The most distinctive residue of this site is a cysteine, the first in the CxxC motif typical of glutaredoxins. The target is a glutaredoxin from a Cryomorphaceae bacterium, and the binder is an antibody Fv. Every effect here comes from comparing computed structures, so neither poses nor outcomes are measurements.

Target: MEVIVYSKPACGYCVMAKNLLNSKGIEFEEKYLDNPTAIKEFIAENPTKRTMPQIWIDGEHVGGYKELKAKLS

Starting binder: VH: QVQLVQSGAEVKKPGSSVKVSCKASGYTFTDSFINWVRQAPGQGLEWIGQIIPLYGTTNYNAKFQGRVTITVDKSTTTAYMELSSLRSEDTAVYFCAGTKGLDDPGLFEYWGQGTTVTVSS VL: DIQMTQSPSSLSASVGDRVTITCKASQDILDDLAWYQQKPGKAPKFLIYYASSLAWGVPDRFSGSGSGTDFTLTISSLQPEDFATYFCQQTFMPPWTFGQGTKLEIK

In silico complex, binder last:
């Protein structure tokens, strides 16, 4: 299982998503968007994905925390 | 109604510590950010740090890293900010502040009444 | 860190005047800007978020505009209760930083 989590600083749902993955023993790669350029580049590549976190599992877009929680239940 | 009620004024000597409390009511305490902001006399506002009560996750302004500790007691819905190694330039009014939910960590919709901390010899 | 610079630092105006306060960010913050009103001895009062959205209970004589780096708070017809200090704040990323304030005084 390959999990990628896009996150940003001071993001409450990012904390919840990472905690959920850790509680299930699921390893993930975090792509941490910590500056304006990184955020703008992400939005340019993903114009409908303005909120954080944004999560991919095995190359498929899952969405944010709520979608991850539903998928892992 | 959302309320943030802070502890009373403190007078401290240089080198000591202060711990300010912020009692929250009227919303879900655990799924929010509690922030601390200070204002020196006649000066602007300076963010100190924040905590997510549910997980105890903190984020501090680098200026205060190593001197500040923010904690919560979920059973009393109270946040605490402790600042150590006090200096005269730490003289300020200290506010707790925040908003409901986790969507807007930097948004300060609700404010405590402020706690005056005076550091003098 | 993102620096927020307000202008003017102070201004005098009369009841009924239109007042404009500006705020400049040191880098692009999209529309992630808030405005606060503060009276002496009081906590700041939340006025505007996302550059232009009015907080609950704020009179519609207050308005905000701008995006990117340049932002404006406007009071369309100044009332006696509006004499205060106004702060902008970026809400884009930590550390959360504020402008130095604009003191609005009665003329």
């Amino acid at each position: 299982m390959e999990v990628i989590v896009y996150s940003k600083p001071a993001c409450g749902y990012c904390v919840m998503a990472k905690n959920l993955l850790n509680s299930k023993g699921i390893e993930f790669e975090e792509k941490y968007l910590d500056n304006p350029t990184a955020i703008k580049e992400f939005i340019a590549e993903n114009p409908t994905k303005r909120t954080m976190p944004q999560i991919w599992i095995d190359g498929e877009h899952v969405g944010g925390y709520k979608e991850l929680k539903a998928k892992l239940s | 109604q959302v309320q943030l009620v802070q502890s009373g004024a403190e007078v401290k000597k240089p080198g000591s510590s202060v711990k300010v409390s912020c009692k929250a009511s009227g919303y879900t305490f655990t799924d929010s950010f509690i922030n601390w902001v200070r204002q020196a006399p006649g000066q602007g506002l300076e963010w100190i740090g924040q905590i997510i009560p549910l997980y105890g996750t903190t984020n501090y302004n680098a200026k205060f890293q190593g001197r500040v500790t923010i904690t919560v007691d979920k059973s009393t819905t109270t946040a605490y900010m402790e600042l150590s190694s006090l200096r005269s330039e730490d003289t300020a009014v200290y506010f707790c502040a925040g908003t409901k939910g986790l969507d807007d960590p930097g948004l300060f919709e609700y404010w405590g009444q402020g706690t005056t901390v005076t550091v003098s010899s | 860190d993102i620096q927020m610079t307000q202008s003017p630092s102070s201004l005098s105006a009369s009841v009924g005047d239109r007042v404009t306060i500006t705020c400049k960010a040191s880098q692009d913050i999209l529309d992630d800007l808030a405005w606060y009103q503060q009276k002496p001895g009081k906590a700041p009062k939340f006025l505007i978020y996302y550059a232009s959205s009015l907080a609950w209970g704020v009179p519609d004589r207050f308005s905000g505009s701008g995006s990117g780096t340049d932002f404006t708070l406007t009071i369309s017809s100044l009332q006696p209760e509006d004499f205060a200090t106004y702060f902008c704040q970026q809400t884009f990323m930590p550390p959360w930083t504020f402008g130095q304030g604009t003191k609005l005084e009665i003329k």

Numbering is sequential along each chain, not by an antibody scheme. The cysteine is target Cys11, in a loop with Pro9 and Ala10. At the start, the heavy chain sits over the following helix (Gly12 to Asn19), while the light chain reaches toward the target's Asp34 to Lys40. The starting binder is the first working design.

## Design 1

The light-chain Phe92→Tyr variant is predicted to be a badly compromised binder. Phe92, in CDR-L3, rests on target Pro36 and Ile39, and with tyrosine no reliable pose emerges. Only a hydroxyl is added, so this nonpolar patch may have no room or hydrogen-bond partner for it.

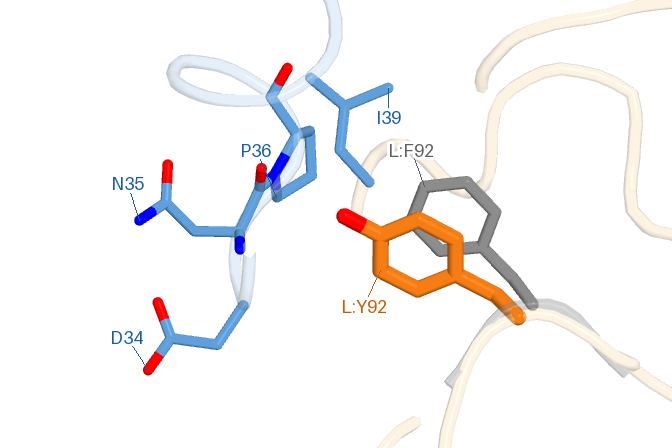
Light-chain Phe92→Tyr near target Asp34, Asn35, Pro36 and Ile39, with the old side chain gray, the new one orange and target residues blue. Dashes in these pictures mark polar contacts in a single prediction; some don't hold up in repeat predictions, and the text doesn't count them.

## Design 2

With heavy-chain Asp103→Tyr, the binder is expected to bind much less strongly. This CDR-H3 aspartate only grazes target Tyr13, and the mutant has no dependable placement. Perhaps the bulky ring does not fit or the negative charge is missed; the slight original contact cannot tell us.

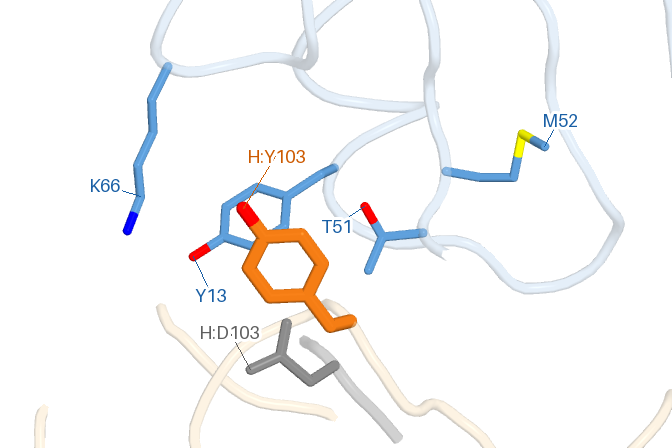
Heavy-chain Asp103→Tyr with target Tyr13, Thr51, Met52 and Lys66.

## Design 3

If heavy-chain Tyr55→Trp is introduced, predicted binding weakens. Tyr55 in CDR-H2 lies against target Val15 and Asn19, whereas the tryptophan variant cannot be placed with confidence. The wider indole may sit poorly on this face of the helix.

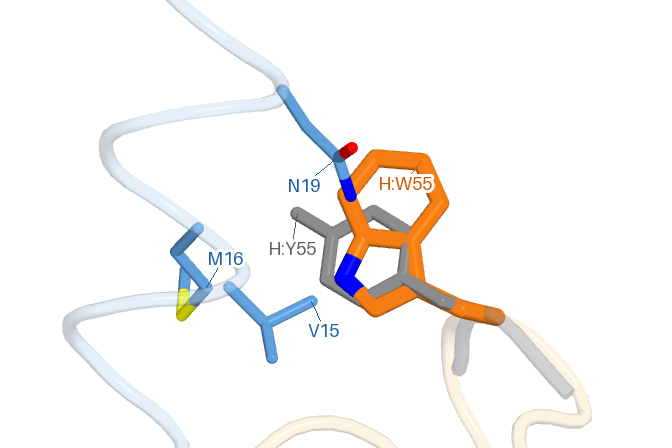
Heavy-chain Tyr55→Trp beside target Val15, Met16 and Asn19.

## Design 4

Heavy-chain Pro105→Ile outperforms the working design in the prediction and is carried forward. The CDR-H3 proline touches target Ala10; isoleucine keeps that contact and adds a hydrogen bond between the two backbones. Proline lacks an amide hydrogen and restricts the backbone, so replacing it plausibly lets the loop pair with the target.

The pose also shifts. Heavy-chain Leu102 gains backbone hydrogen bonds to target Gly12 and Tyr13, and heavy-chain Leu54 reaches target Met16. Heavy-chain Tyr55 leaves target Val15, and light-chain Gln27 and Asp28 stop packing on target Pro36 and Lys40, respectively.

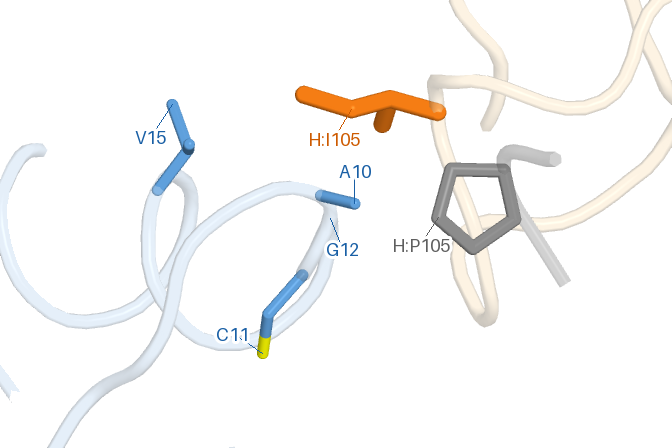
Heavy-chain Pro105→Ile with target Ala10, Cys11, Gly12 and Val15.

## Design 5

The light-chain Phe92→Asn variant behaves as a far poorer binder in the model. In the working design, the ring now covers target Asp34, Asn35, Pro36 and Ile39. With asparagine the pose becomes uncertain, probably because a small polar amide cannot replace that broad nonpolar surface.

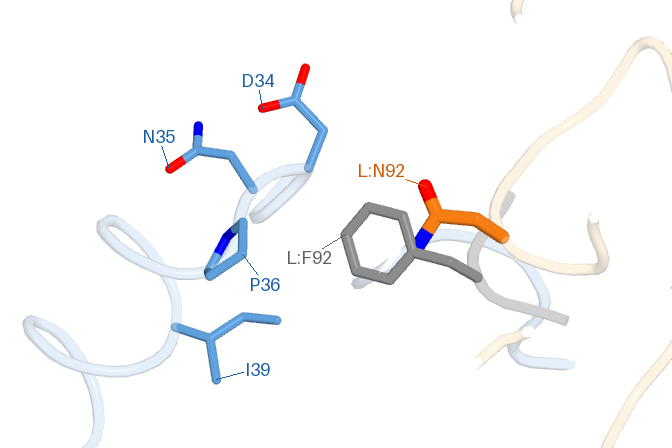
Light-chain Phe92→Asn near target Asp34, Asn35, Pro36 and Ile39.

## Design 6

Given heavy-chain Ile52→Leu and light-chain Met93→Phe together, the binder is predicted to bind much more strongly, and this becomes the working design. In CDR-H2, leucine meets target Val15 just as isoleucine does. In CDR-L3, methionine reaches only target Pro9, while phenylalanine also spreads over Asp34, Asn35, Pro36 and Ile39. A flat ring could suit this stretch well, but the mutations arrive together, so neither can claim the gain alone.

As the pose moves, heavy-chain Tyr55 returns to target Val15, and light-chain Gln27 regains target Pro36 and hydrogen-bonds to Lys40. Heavy-chain Leu102 loses its backbone bond to target Gly12, and light-chain Asp28 gives up its contact with target Pro36 and its salt bridge to Lys40.

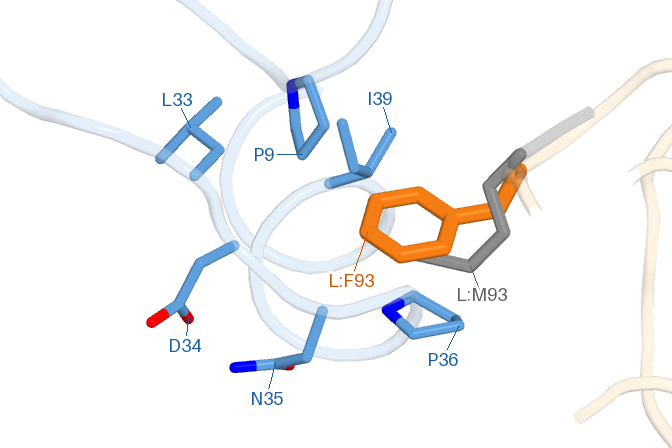
Light-chain Met93→Phe with target Pro9, Leu33, Asp34, Asn35, Pro36 and Ile39, the old binder laid onto the new pose.

## Design 7

Introduce light-chain Phe92→Lys, and modelled binding falls sharply. Phe92 here contacts target Pro36, Ile39 and Lys40, and the lysine variant finds no trustworthy pose. It likely suffers both from losing the ring and from bringing a positive charge near target Lys40.

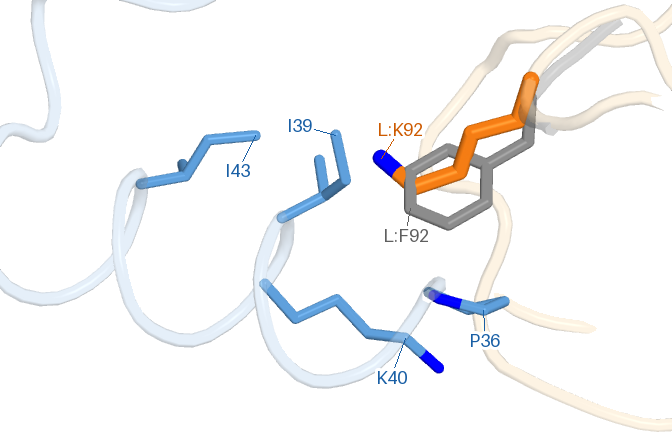
Light-chain Phe92→Lys with target Pro36, Ile39, Lys40 and Ile43, the variant laid onto the earlier design's pose.

## Design 8

Light-chain Leu30→Gly falls far short of the working design in the prediction. This CDR-L1 leucine merely brushes target Ile43 and Arg50, and glycine makes no lasting contact. So small a loss does not explain the result, though glycine might also loosen the loop.

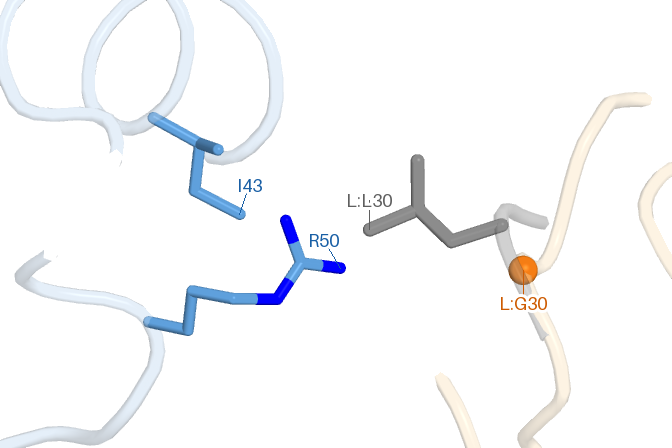
Light-chain Leu30→Gly near target Ile43 and Arg50.

## Design 9

The variant carrying heavy-chain Asn59→Val and light-chain Phe92→His is modelled as a much weaker binder. Asn59 in CDR-H2 hardly reaches target Ala10, while Phe92 lies on target Pro36, Ile39 and Lys40. The double mutant has no reliable pose. A smaller, more polar ring at 92 is a plausible cause given the earlier mutations there, but the valine may contribute.

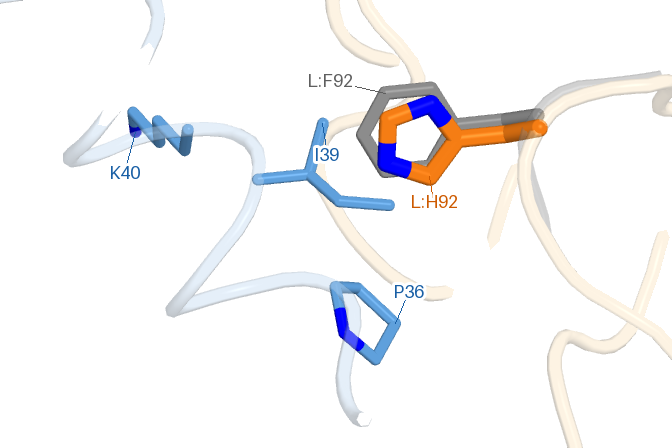
Light-chain Phe92→His with target Pro36, Ile39 and Lys40.

## Design 10

With heavy-chain Phe33→Gln and light-chain Phe93→Asp, the binder is expected to hold the target far less tightly. Phe33 in CDR-H1 sits on target Gly12, where the missing side chain lets a ring come close; glutamine keeps no consistent contact. Aspartate at 93 retains only target Pro9 and may be repelled by target Asp34. Either lost ring could be responsible.

In the shifted pose, heavy-chain Thr57 picks up target Val15 and Asn19, and heavy-chain Leu102 bonds to the target's Gly12 backbone again. Heavy-chain Tyr55 slips off target Val15, and light-chain Gln27 loses target Pro36 and Lys40.

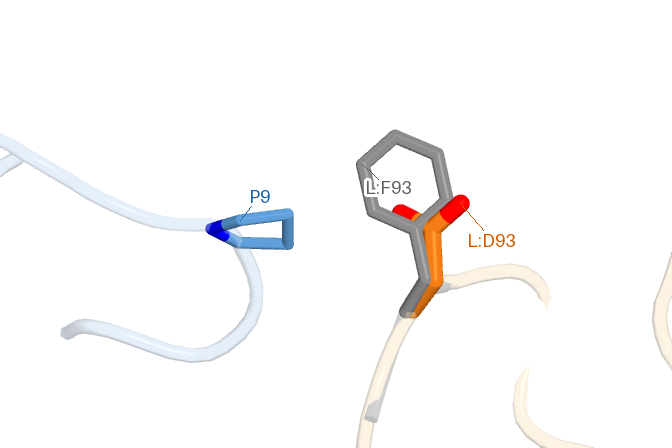
Light-chain Phe93→Asp with target Pro9, the old binder laid onto the new pose.

## Design 11

If light-chain Trp96→Lys goes in, binding is predicted to weaken. The CDR-L3 tryptophan just skims target Ala10, and lysine makes no stable contact. Heavy-chain Phe33 gains target Ala10 and light-chain Asp28 packs on target Lys40, but heavy-chain Leu102 stops packing on target Gly12. The indole may matter mainly by supporting neighboring loops, since this position typically lies where the two chains meet.

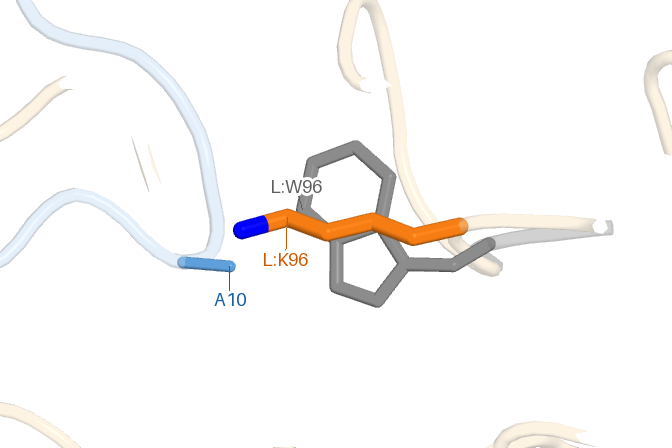
Light-chain Trp96→Lys beside target Ala10.

## Design 12

Light-chain Phe93→Tyr is computed to underperform the working design by a wide margin. Tyrosine keeps the ring's contacts with target Pro9, Asp34, Asn35, Pro36 and Ile39, and even hydrogen-bonds to the backbone of Asp34 and Asn35. The contacts therefore do not explain the drop. Possibly, stripping water from the hydroxyl or fitting it in costs more than those bonds return.

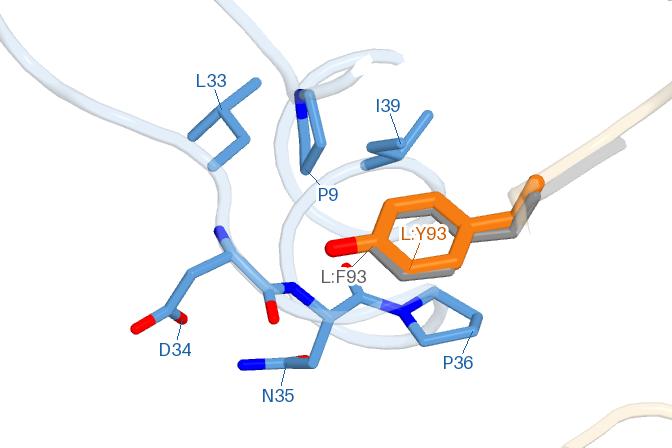
Light-chain Phe93→Tyr with target Pro9, Leu33, Asp34, Asn35, Pro36 and Ile39.

## Design 13

The heavy-chain Asp103→Glu variant is predicted to be about equivalent to the working design, and the mutation is not kept. Where aspartate scarcely reaches target Tyr13, the longer glutamate packs against it and forms a salt bridge with target Lys66. Water competition and lost side-chain freedom may cancel the benefit. Together with Design 2, this suggests that an acid suits the position better than a large ring.

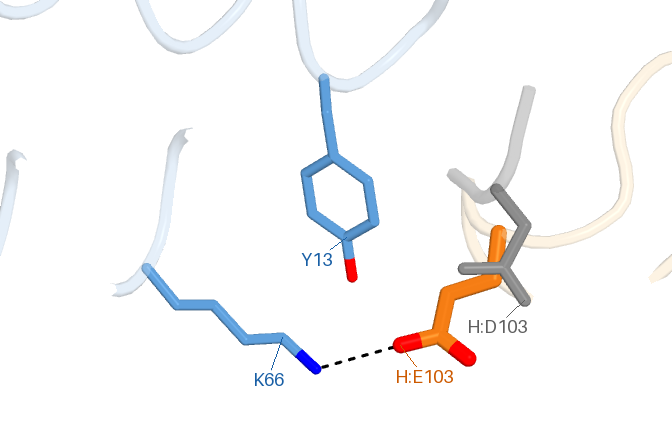
Heavy-chain Asp103→Glu with target Tyr13 and Lys66.

## Design 14

Mutated by light-chain Phe92→Ser, the binder is expected to bind far more weakly. Serine holds none of the ring's contacts with target Pro36, Ile39 and Lys40, and light-chain Gln27 and Asp28 also lose their hydrogen bonds to target Lys40. The phenyl ring seems both to cover the patch and to keep CDR-L1 within reach.

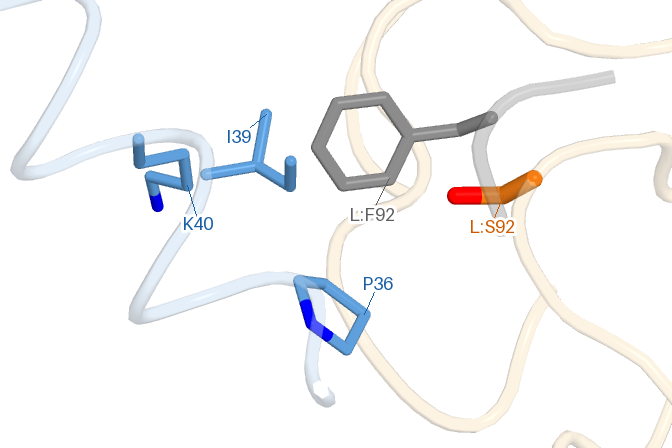
Light-chain Phe92→Ser near target Pro36, Ile39 and Lys40.

## Design 15

When heavy-chain Leu52→Met and light-chain Phe93→Trp are introduced, predicted binding drops steeply. Methionine trades leucine's contact with target Val15 for Gly12 and Met16, while tryptophan touches the same target residues as phenylalanine. Leaving Val15 or crowding in a larger ring could each be costly, and this design cannot separate them.

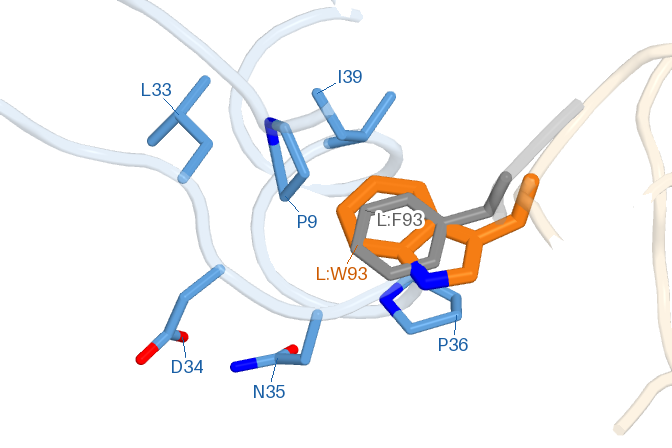
Light-chain Phe93→Trp with target Pro9, Leu33, Asp34, Asn35, Pro36 and Ile39.

## Design 16

Heavy-chain Asp104→Asn is predicted to outperform the working design and is carried forward. The CDR-H3 aspartate packs on target Lys8, Cys11 and Thr51, forms a salt bridge and a backbone hydrogen bond with Lys8, and hydrogen-bonds to the target's Met52 backbone. Asparagine keeps none of this consistently, while light-chain Trp96 settles onto target Ala10.

The contacts alone do not account for the gain. One possibility is that burying a charge beside target Cys11 is costly, and the neutral amide lets the loops sit more comfortably.

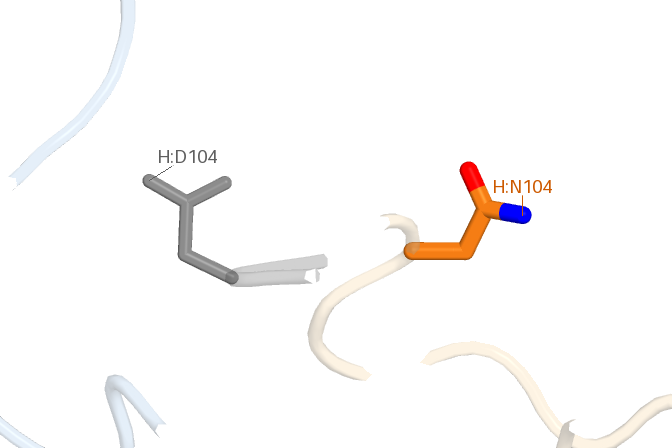
Heavy-chain Asp104→Asn, the old binder laid onto the new pose, with no target residue close enough to be drawn.

## Design 17

The light-chain Phe93→Thr variant comes out as a weaker binder in the prediction. Threonine touches target Pro9 but appears too short to cover Asp34, Asn35, Pro36 and Ile39. The pose shifts as well: heavy-chain Phe33 moves from target Gly12 to Val15, which heavy-chain Leu52 and Tyr55 both leave. New hydrogen bonds from heavy-chain Thr57 to target Asn19 and heavy-chain Leu102 to target Gly12 evidently do not compensate.

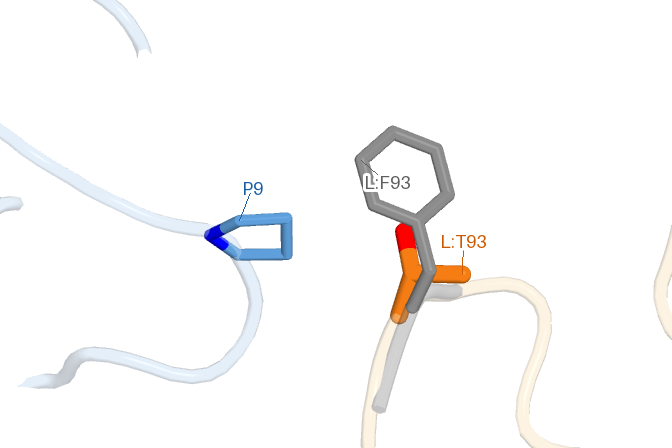
Light-chain Phe93→Thr with target Pro9, the old binder laid onto the new pose.

## Design 18

With heavy-chain Leu54→Ala, the binder is expected to bind less strongly. This CDR-H2 leucine leans on target Met16, and alanine has no persistent contact. A methyl group is probably too short to reach the methionine's nonpolar side chain.

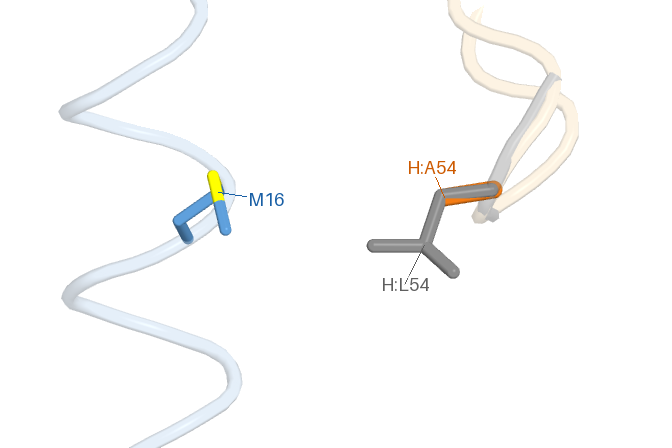
Heavy-chain Leu54→Ala beside target Met16.

## The resulting binder

The best overall is Design 16, with heavy-chain Ile52→Leu, Asp104→Asn and Pro105→Ile, plus light-chain Met93→Phe. It is predicted to bind far better than the start, and its interface is modelled with confidence.

Final binder: VH: QVQLVQSGAEVKKPGSSVKVSCKASGYTFTDSFINWVRQAPGQGLEWIGQILPLYGTTNYNAKFQGRVTITVDKSTTTAYMELSSLRSEDTAVYFCAGTKGLDNIGLFEYWGQGTTVTVSS VL: DIQMTQSPSSLSASVGDRVTITCKASQDILDDLAWYQQKPGKAPKFLIYYASSLAWGVPDRFSGSGSGTDFTLTISSLQPEDFATYFCQQTFFPPWTFGQGTKLEIK

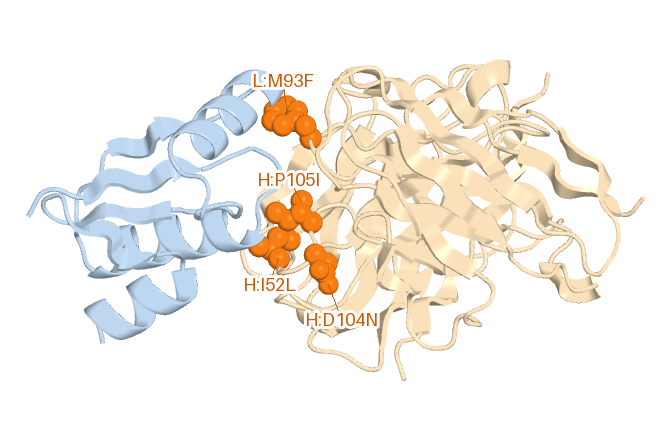
The whole final complex, with the target pale blue, the binder pale orange and side chains that differ from the start as orange spheres.

## What this target wants

The predictions favor plain phenyl rings at light-chain 92 and 93. Phe92 covers target Pro36, Ile39 and Lys40, and Phe93 spans target Pro9 and the stretch from Asp34 to Ile39. Small, polar or charged replacements fare poorly, as does tyrosine at either position. Alongside them, light-chain Gln27 and Asp28 hydrogen-bond to target Lys40.

Along the target's Gly12 to Asn19 helix, the models favor largely nonpolar heavy-chain cover: Phe33 on Gly12, Leu52 on Val15, Leu54 on Met16, Tyr55 across Val15, Met16 and Asn19, and Leu102 on Gly12, Tyr13 and Met16. Avoid shrinking 54 to alanine or enlarging 55 to tryptophan. The evidence at 33 and 52 comes only from paired mutations.

Near target Cys11, the predictions prefer isoleucine to proline at heavy-chain 105, neutral asparagine to aspartate at 104, and either acid to tyrosine at 103. They also favor keeping light-chain Leu30 and Trp96, modest as their contacts look. An extra hydrogen bond or salt bridge is not enough reason to keep a mutation here; close nonpolar fit is the better guide to predicted binding.